# Nanobody substitutions against a DUF3224 protein

The target is a DUF3224 domain-containing protein from Pseudoteredinibacter isoporae.

Target sequence: MALTINAQVQVQQWDEHEYMEGTNIHKQSQADIKQRYSGDLEGSSELRYLMSYPDETQAKFVGFEHVSGDWQGKPFGLVLEHHGEFKNGVASSQFEVLSASGAFAHHLGHGRFAAGKGGSFSFELELEER

Starting nanobody, numbered sequentially along the chain: QVQLVESGGGPVEAGGSLRLSCAASGRDIDSYNMAWFRQAPGKEREFLSVLIAIVDFASIADSVKGRFTMSRDPAKITVYLQMNGLKPEDTAVYYCAARGLYYRSDRYTPEGFDDWGQGTQVTVSS

Modelled complex:
Amino acid sequence: MALTINAQVQVQQWDEHEYMEGTNIHKQSQADIKQRYSGDLEGSSELRYLMSYPDETQAKFVGFEHVSGDWQGKPFGLVLEHHGEFKNGVASSQFEVLSASGAFAHHLGHGRFAAGKGGSFSFELELEER
Amino acid sequence: QVQLVESGGGPVEAGGSLRLSCAASGRDIDSYNMAWFRQAPGKEREFLSVLIAIVDFASIADSVKGRFTMSRDPAKITVYLQMNGLKPEDTAVYYCAARGLYYRSDRYTPEGFDDWGQGTQVTVSS
């Protein structure tokens, strides 16, 4: 049984620190991010990305997102593994569900996010019962 | 290199509002972090806000939070600083600045920005 979930994600905090100094050809940093979800999911998340910057206008990032909130009045938790990029002015990511709790405890899934209207990001999650 | 031109400054009465614009040009301009600073007479440049290009998120300095907001147009070539509830102490030259994503420090100080506009004067009368 497949379940498609659509939400909007708004960044609430972006805290980024370079963790490697020296003569590297790419900047390496850690971004600690807080976000708010609205739409099919109502909740919040905390993310930690490792960022790599090939040049002044591009980035690649990987990391984990911990989402918690409510779906149809039921509490849930998700841990997502992200693989993303910022290229040509657009941020996007594909992710996998590493673990799920509450309403989604018996589901596996994957999804994506991409730039949306009004400074928020569209979030699309596909879940399937195990 | 990014070229920046501020506009929208001028005289305004206390309690009033102004919207500053910064027209930006250059290669890959929509991938640059854009910021607003101001400099009052006899003082150092003060950070006001930065728009983080990766997520189109504006971080606003505590000193002006709730009164100032920063935004970018849909084409991402102009940024705005909306200033509400202006006070005489907001009198300053306002500067637009830009930096690329590749940045060695996460500090928002003038030294962290490579490209600057010439500034626009805001004068708030009592």

All structures and outcomes here are computed rather than measured, so real binding may differ.

## CDR1 and CDR3 around target K27 and T57

Round 1 makes D28N/Y102S, and the pair is predicted to strengthen binding. In CDR1, D28 packs against target T57, whereas N28 only grazes it. In CDR3, Y102 lies against target K27, but the smaller serine meets target D55, and binder R104 moves onto K27. Removing a negative charge near an acidic loop and making room at K27 are both plausible gains. The pair becomes the parent sequence.

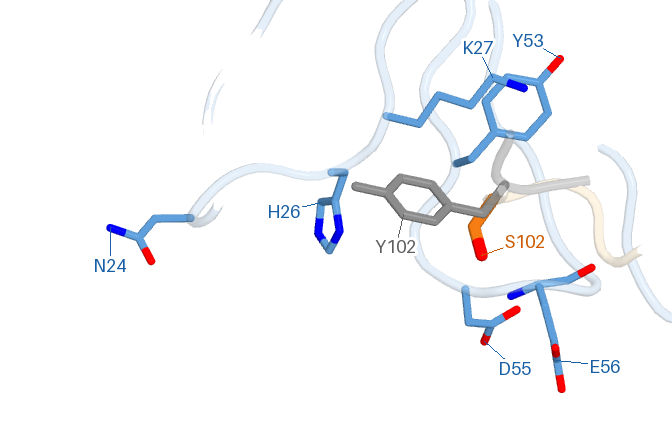
Y102S near target K27, D55 and E56, with the old side chain gray, the new one orange and target residues blue. Here and below, any dashes link polar atoms that lie close in one sampled model; the discussion ignores those that don't recur across predictions.

In round 2, Y32M ranks about level with the parent sequence and is not kept. The CDR1 tyrosine hydrogen-bonds to target E56 and packs on E56 and T57, while methionine finds no stable contact. Those interactions appear dispensable, though a new bond from binder D56 to the target G118 backbone may compensate.

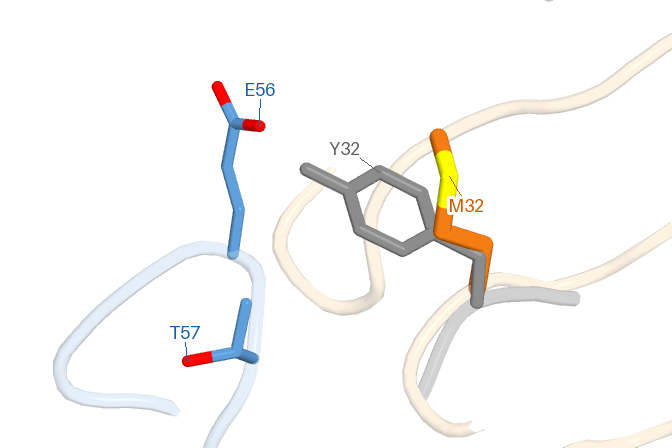
Y32M beside target E56 and T57.

Y103L/S105W, in round 3, is expected to hurt. Y103 has a backbone hydrogen bond to target K27 that leucine does not keep, and tryptophan only brushes target E16, E18 and K27. Binder R104 also stops packing on K27, so the pair seems to unseat this stretch of CDR3. The parent sequence stays.

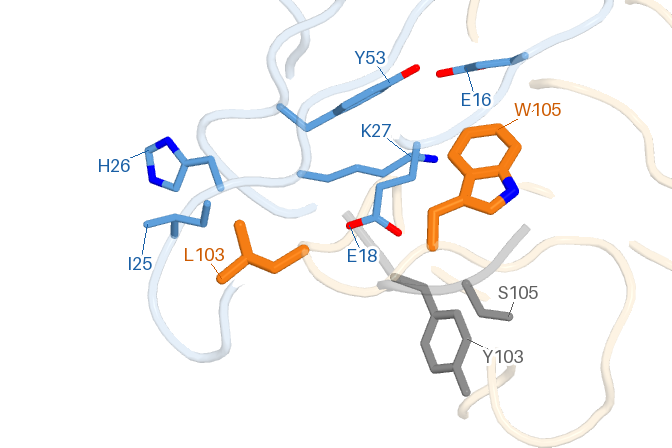
Y103L/S105W near target E16, E18 and K27.

Round 4 tries Y103D/D106N, with no predicted change in binding, and neither is kept. Aspartate preserves the backbone bond to target K27, suggesting that the ring at 103 is not essential. N106 still packs on target H17 and removes a negative charge next to target E18, but gives up a hydrogen bond to the E18 backbone, perhaps an even trade.

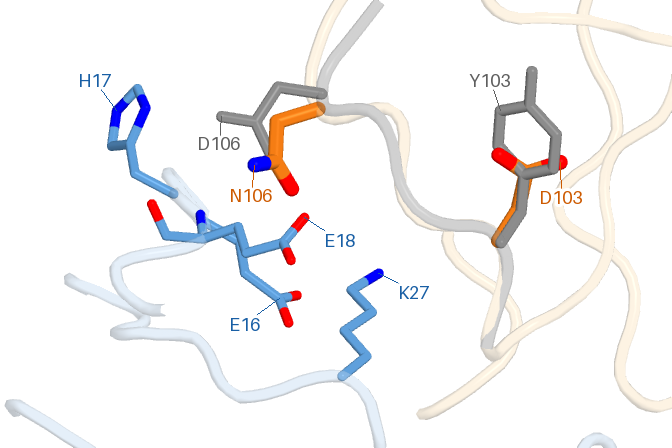
Y103D/D106N near target H17, E18 and K27.

R104Y scores below the parent sequence in round 5 and is dropped. The arginine packs on target E18 and K27, forms a salt bridge with E18 and hydrogen-bonds to the backbone of target M20. Tyrosine retains only the packing on E18. Since this is a lone substitution, it argues that the site favors arginine's reach and positive charge.

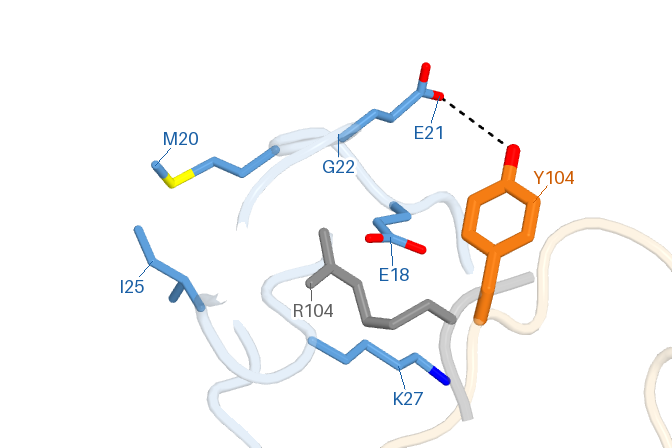
R104Y among target E18, M20 and K27.

## CDR2 and its neighbors around target W14 and F86

Round 6 introduces F57Q/G100H, which ranks about the same as the parent sequence and is set aside. In CDR2, F57 lies along the target strand from V11 to W14, while glutamine reaches only V11. In CDR3, histidine packs on target E56, which glycine scarcely meets. Gain and loss may cancel, or both may be small.

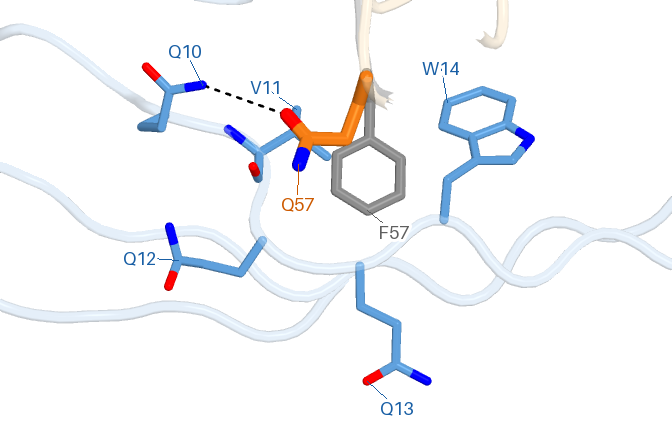
F57Q along the target strand from V11 to W14.

With S31G/F57T in round 7, predicted binding again holds steady, and the parent sequence stands. Glycine gives up serine's packing on target T57 and F86 and its hydrogen bond to the target G89 backbone. Threonine leaves the V11 to W14 strand and just skims target G119. The contacts do not explain why so much loss costs so little.

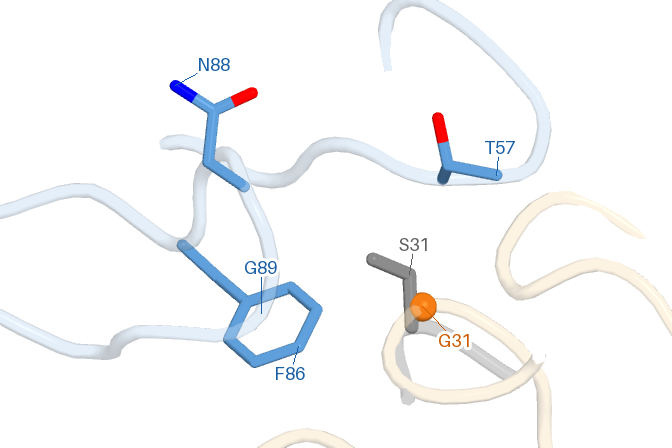
S31G near target T57, F86 and G89.

Round 8 brings I54L/D106H, which scores level with the parent sequence and is not retained. I54 packs on target Y53 and F86, and leucine keeps F86 while trading Y53 for W14 and A91. This hydrophobic patch seems to accept either aliphatic shape. H106 stays on target H17, shedding both the bond to the target E18 backbone and the nearby like charge.

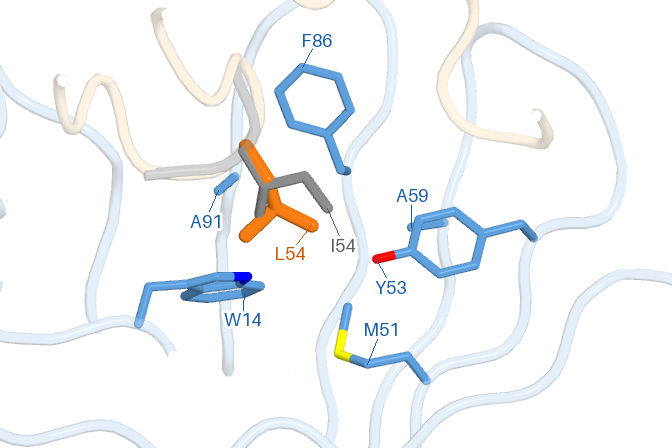
I54L among target W14, Y53, F86 and A91.

I52F/S102K, in round 9, is predicted to bind far worse and is discarded. Phenylalanine packs on target W14 as isoleucine does, and lysine adds target E56 to serine's contact with D55, though without a salt bridge. Elsewhere, binder S31 leaves target F86 and binder D106 loses its bond to the target E18 backbone. These changes hardly explain so large a drop, although extra bulk at either site could strain the fit.

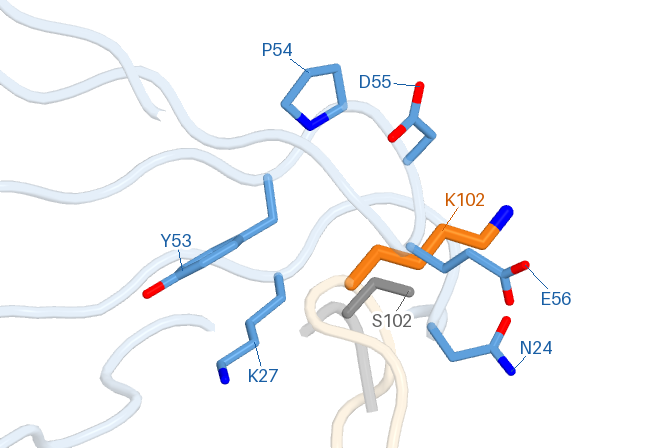
S102K beside target D55 and E56.

Round 10 tests S31L/I54Y, which ranks far lower, leaving the parent sequence in place. Leucine keeps the packing on target T57 and F86 but loses the bond to the G89 backbone. Y54 packs on target W14 and F86 and gains hydrogen bonds to target E16 and Y53. Meanwhile, binder Y32 comes off target E56 and T57, and binder V55 off target V11. The larger side chains may gain local contacts by displacing their neighbors.

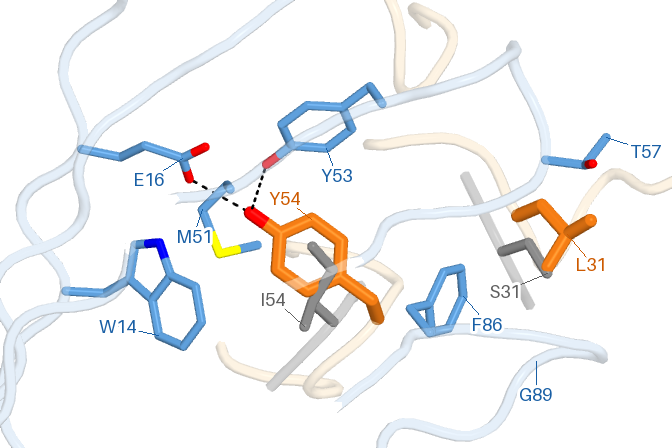
S31L/I54Y among target W14, E16, Y53, T57 and F86.

In round 11, A53W/D106Q is expected to make little difference and is not carried forward. Binder A53 lightly touches target F86, and tryptophan makes no lasting contact. Glutamine trades the hold of D106 on target H17 and the E18 backbone for glancing contacts with E16 and E18. A new salt bridge between binder D30 and target K117 may offset that.

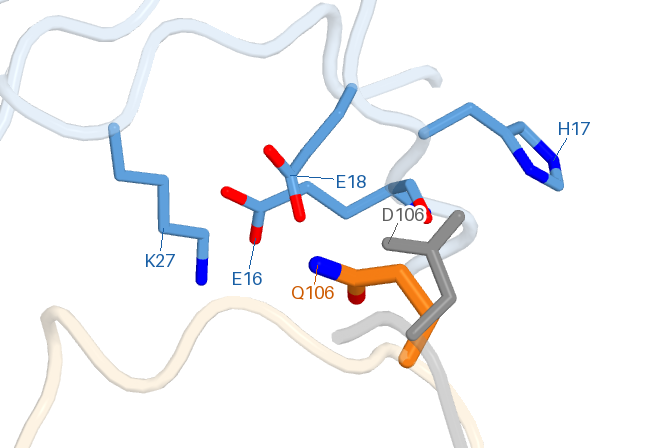
D106Q near target E16, H17 and E18.

A53Y alone, in round 12, is predicted to weaken binding and is rejected. The tyrosine packs on target F86 more fully than alanine, but binder S31 loses target F86 and G89, and binder Y32 stops packing on target E56. The ring may compete with CDR1 for space, which a tryptophan lying clear of the target need not do. Similar CDR1 losses cost little in rounds 4 and 6, however, so this is at best a partial explanation.

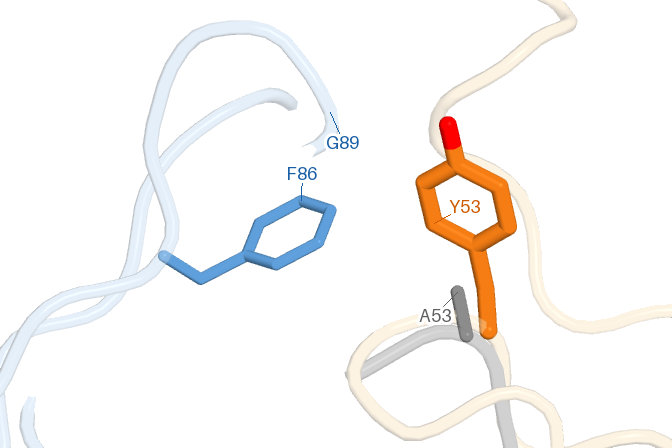
A53Y near target F86 and G89.

## The target strand at E16 to E18 and the flanking loops

Round 13 makes S31H/R107L, and the result ranks higher. Histidine keeps target T57 but lacks serine's contacts with F86 and G89. In CDR3, R107 has no settled contact, whereas leucine packs on target E16, presumably against the nonpolar stem of the glutamate. Binder V55 and D56 also gain hydrogen bonds to the target backbone at G119 and G118, respectively. The gain could come from either substitution, and both enter the parent sequence.

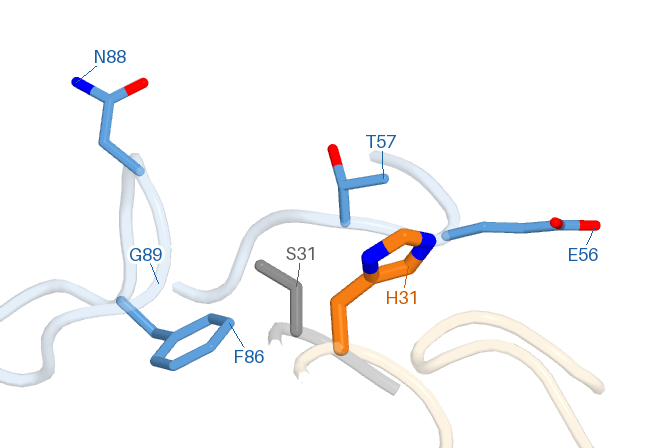
S31H near target T57, F86 and G89.

S105G, in round 14, is expected to help and joins the parent sequence. Serine and glycine both make a backbone hydrogen bond to target E18, so the side chain is not needed for it. Glycine may let the loop hold that bond with less strain. Farther away, binder N28 settles on target T57 and binder Y32 hydrogen-bonds to target E56.

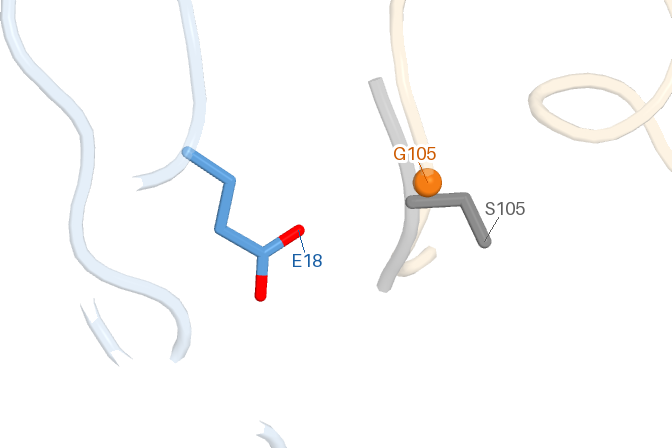
S105G beside target E18.

In round 15, D56H/F57I scores far below the parent sequence and is dropped. Binder D56 ties its backbone to target G118 and G119 and makes a further hydrogen bond to the G118 backbone. Histidine replaces all this with packing on target K117 and G118. Isoleucine keeps target V11 and Q13 but loses Q12 and W14. Earlier pairs tolerated the loss of F57, so D56H is the likelier cause, though it is not tested alone.

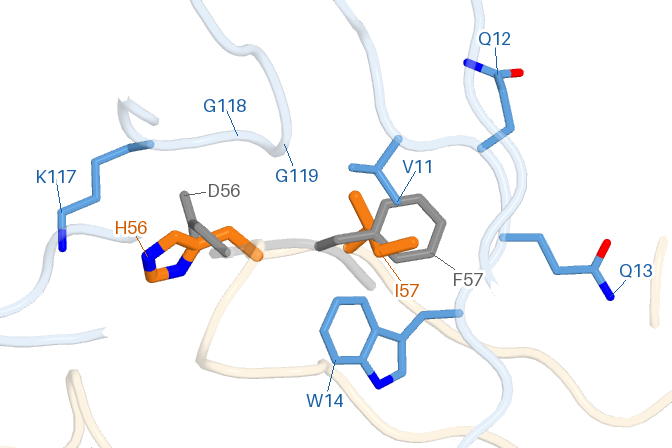
D56H/F57I near target V11 to W14 and K117 to G119.

Round 16 combines I54V/G100D, which is predicted to bind better and becomes the parent sequence. Valine keeps target F86 and exchanges W14 for M51, perhaps fitting the hydrophobic patch more closely. D100 packs on target E56, which glycine only grazes, and binder S102 now reaches E56 too. Charge does not explain an aspartate beside a glutamate, so any benefit there may lie in packing or loop shape.

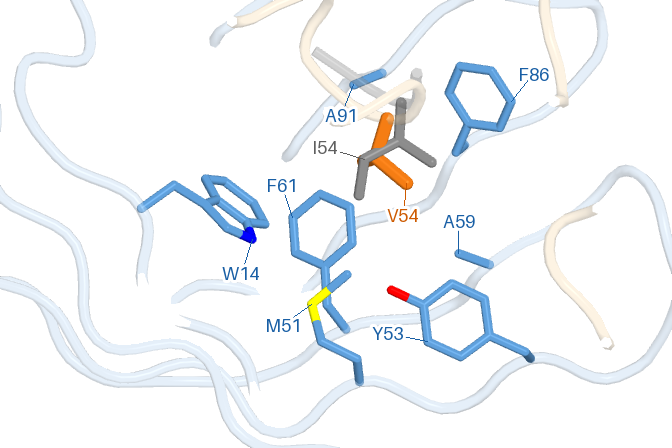
I54V among target W14, M51 and F86.

G105I/L107I ranks far lower in round 17 and is not kept. I105 loses glycine's backbone bond to target E18, and I107 loses leucine's packing on target E16. Binder L101 also loses its backbone bond to target K27, and binder V54 leaves target M51. Isoleucine branches close to the backbone, and placing it at both sites may deny CDR3 the shape it needs.

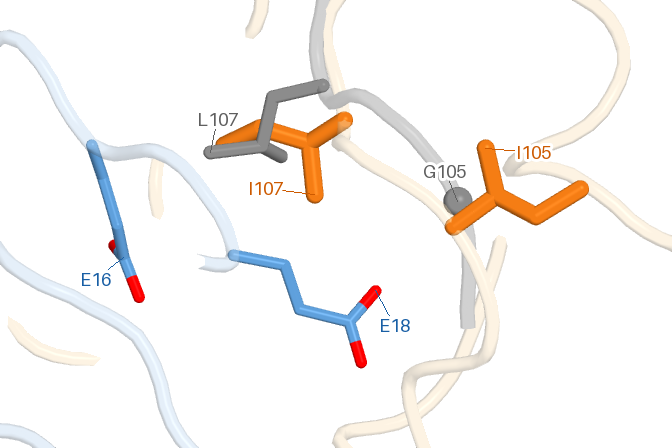
G105I/L107I near target E16 and E18.

Round 18 tries H31A, which leaves predicted binding about unchanged, so histidine stays. Alanine packs on target T57 just as histidine does. The ring therefore seems to add little, which points to R107L as the more probable source of the gain in round 13.

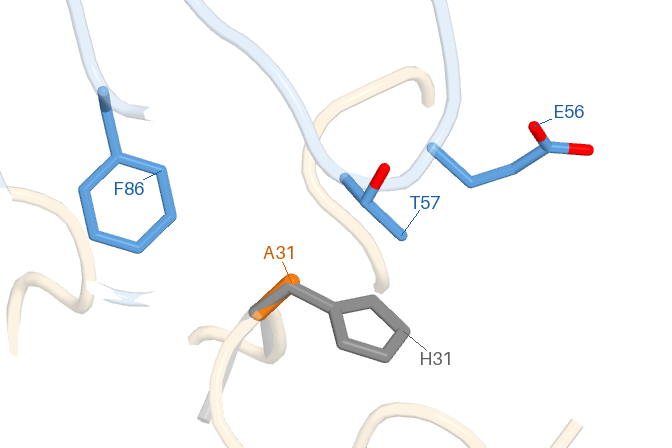
H31A near target E56, T57 and F86.

## The whole interface

The best design is the parent sequence from round 16, carrying D28N/S31H/I54V/G100D/Y102S/S105G/R107L. It ranks far higher than the starting nanobody, and its interface is predicted with confidence.

Final sequence: QVQLVESGGGPVEAGGSLRLSCAASGRNIDHYNMAWFRQAPGKEREFLSVLIAVVDFASIADSVKGRFTMSRDPAKITVYLQMNGLKPEDTAVYYCAARDLSYRGDLYTPEGFDDWGQGTQVTVSS

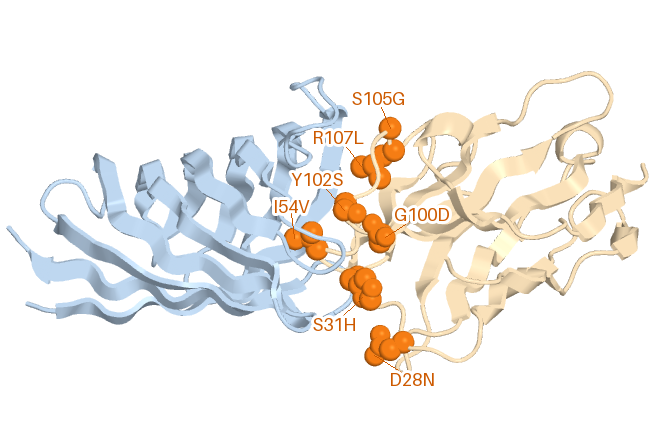
The final complex, with the target pale blue, the binder pale orange and side chains that differ from the start as orange spheres.

The predictions favor a CDR3 that lies close enough to make backbone hydrogen bonds, from binder L101 to target K27 and E56, from Y103 to target K27, and from G105 to target E18. L101 also packs among target Y53, T57, Q58 and F86, while binder Y108 bonds to the target backbone at W14 and E16, though neither is varied here. The clearest side-chain preferences are arginine at binder 104, for its salt bridge with target E18, and glycine at 105. Serine at 102, leucine at 107 and aspartate at 100 are favored with less certainty, since each arrives in a pair.

In CDR2, the predictions favor a compact aliphatic residue at binder 54 against target M51 and F86, with I52 and V55 on target W14 and D56 bonded to the target backbone at G118 and G119. Binder positions 31, 32, 57 and 106 appear more forgiving. The changes to avoid are tyrosine at binder 53 or 104 and, on the evidence of pairs, larger side chains at 52, 54, 56, 102 or 105. Added contact is a poor guide on this target, and keeping the loops seated along its backbone appears to matter more.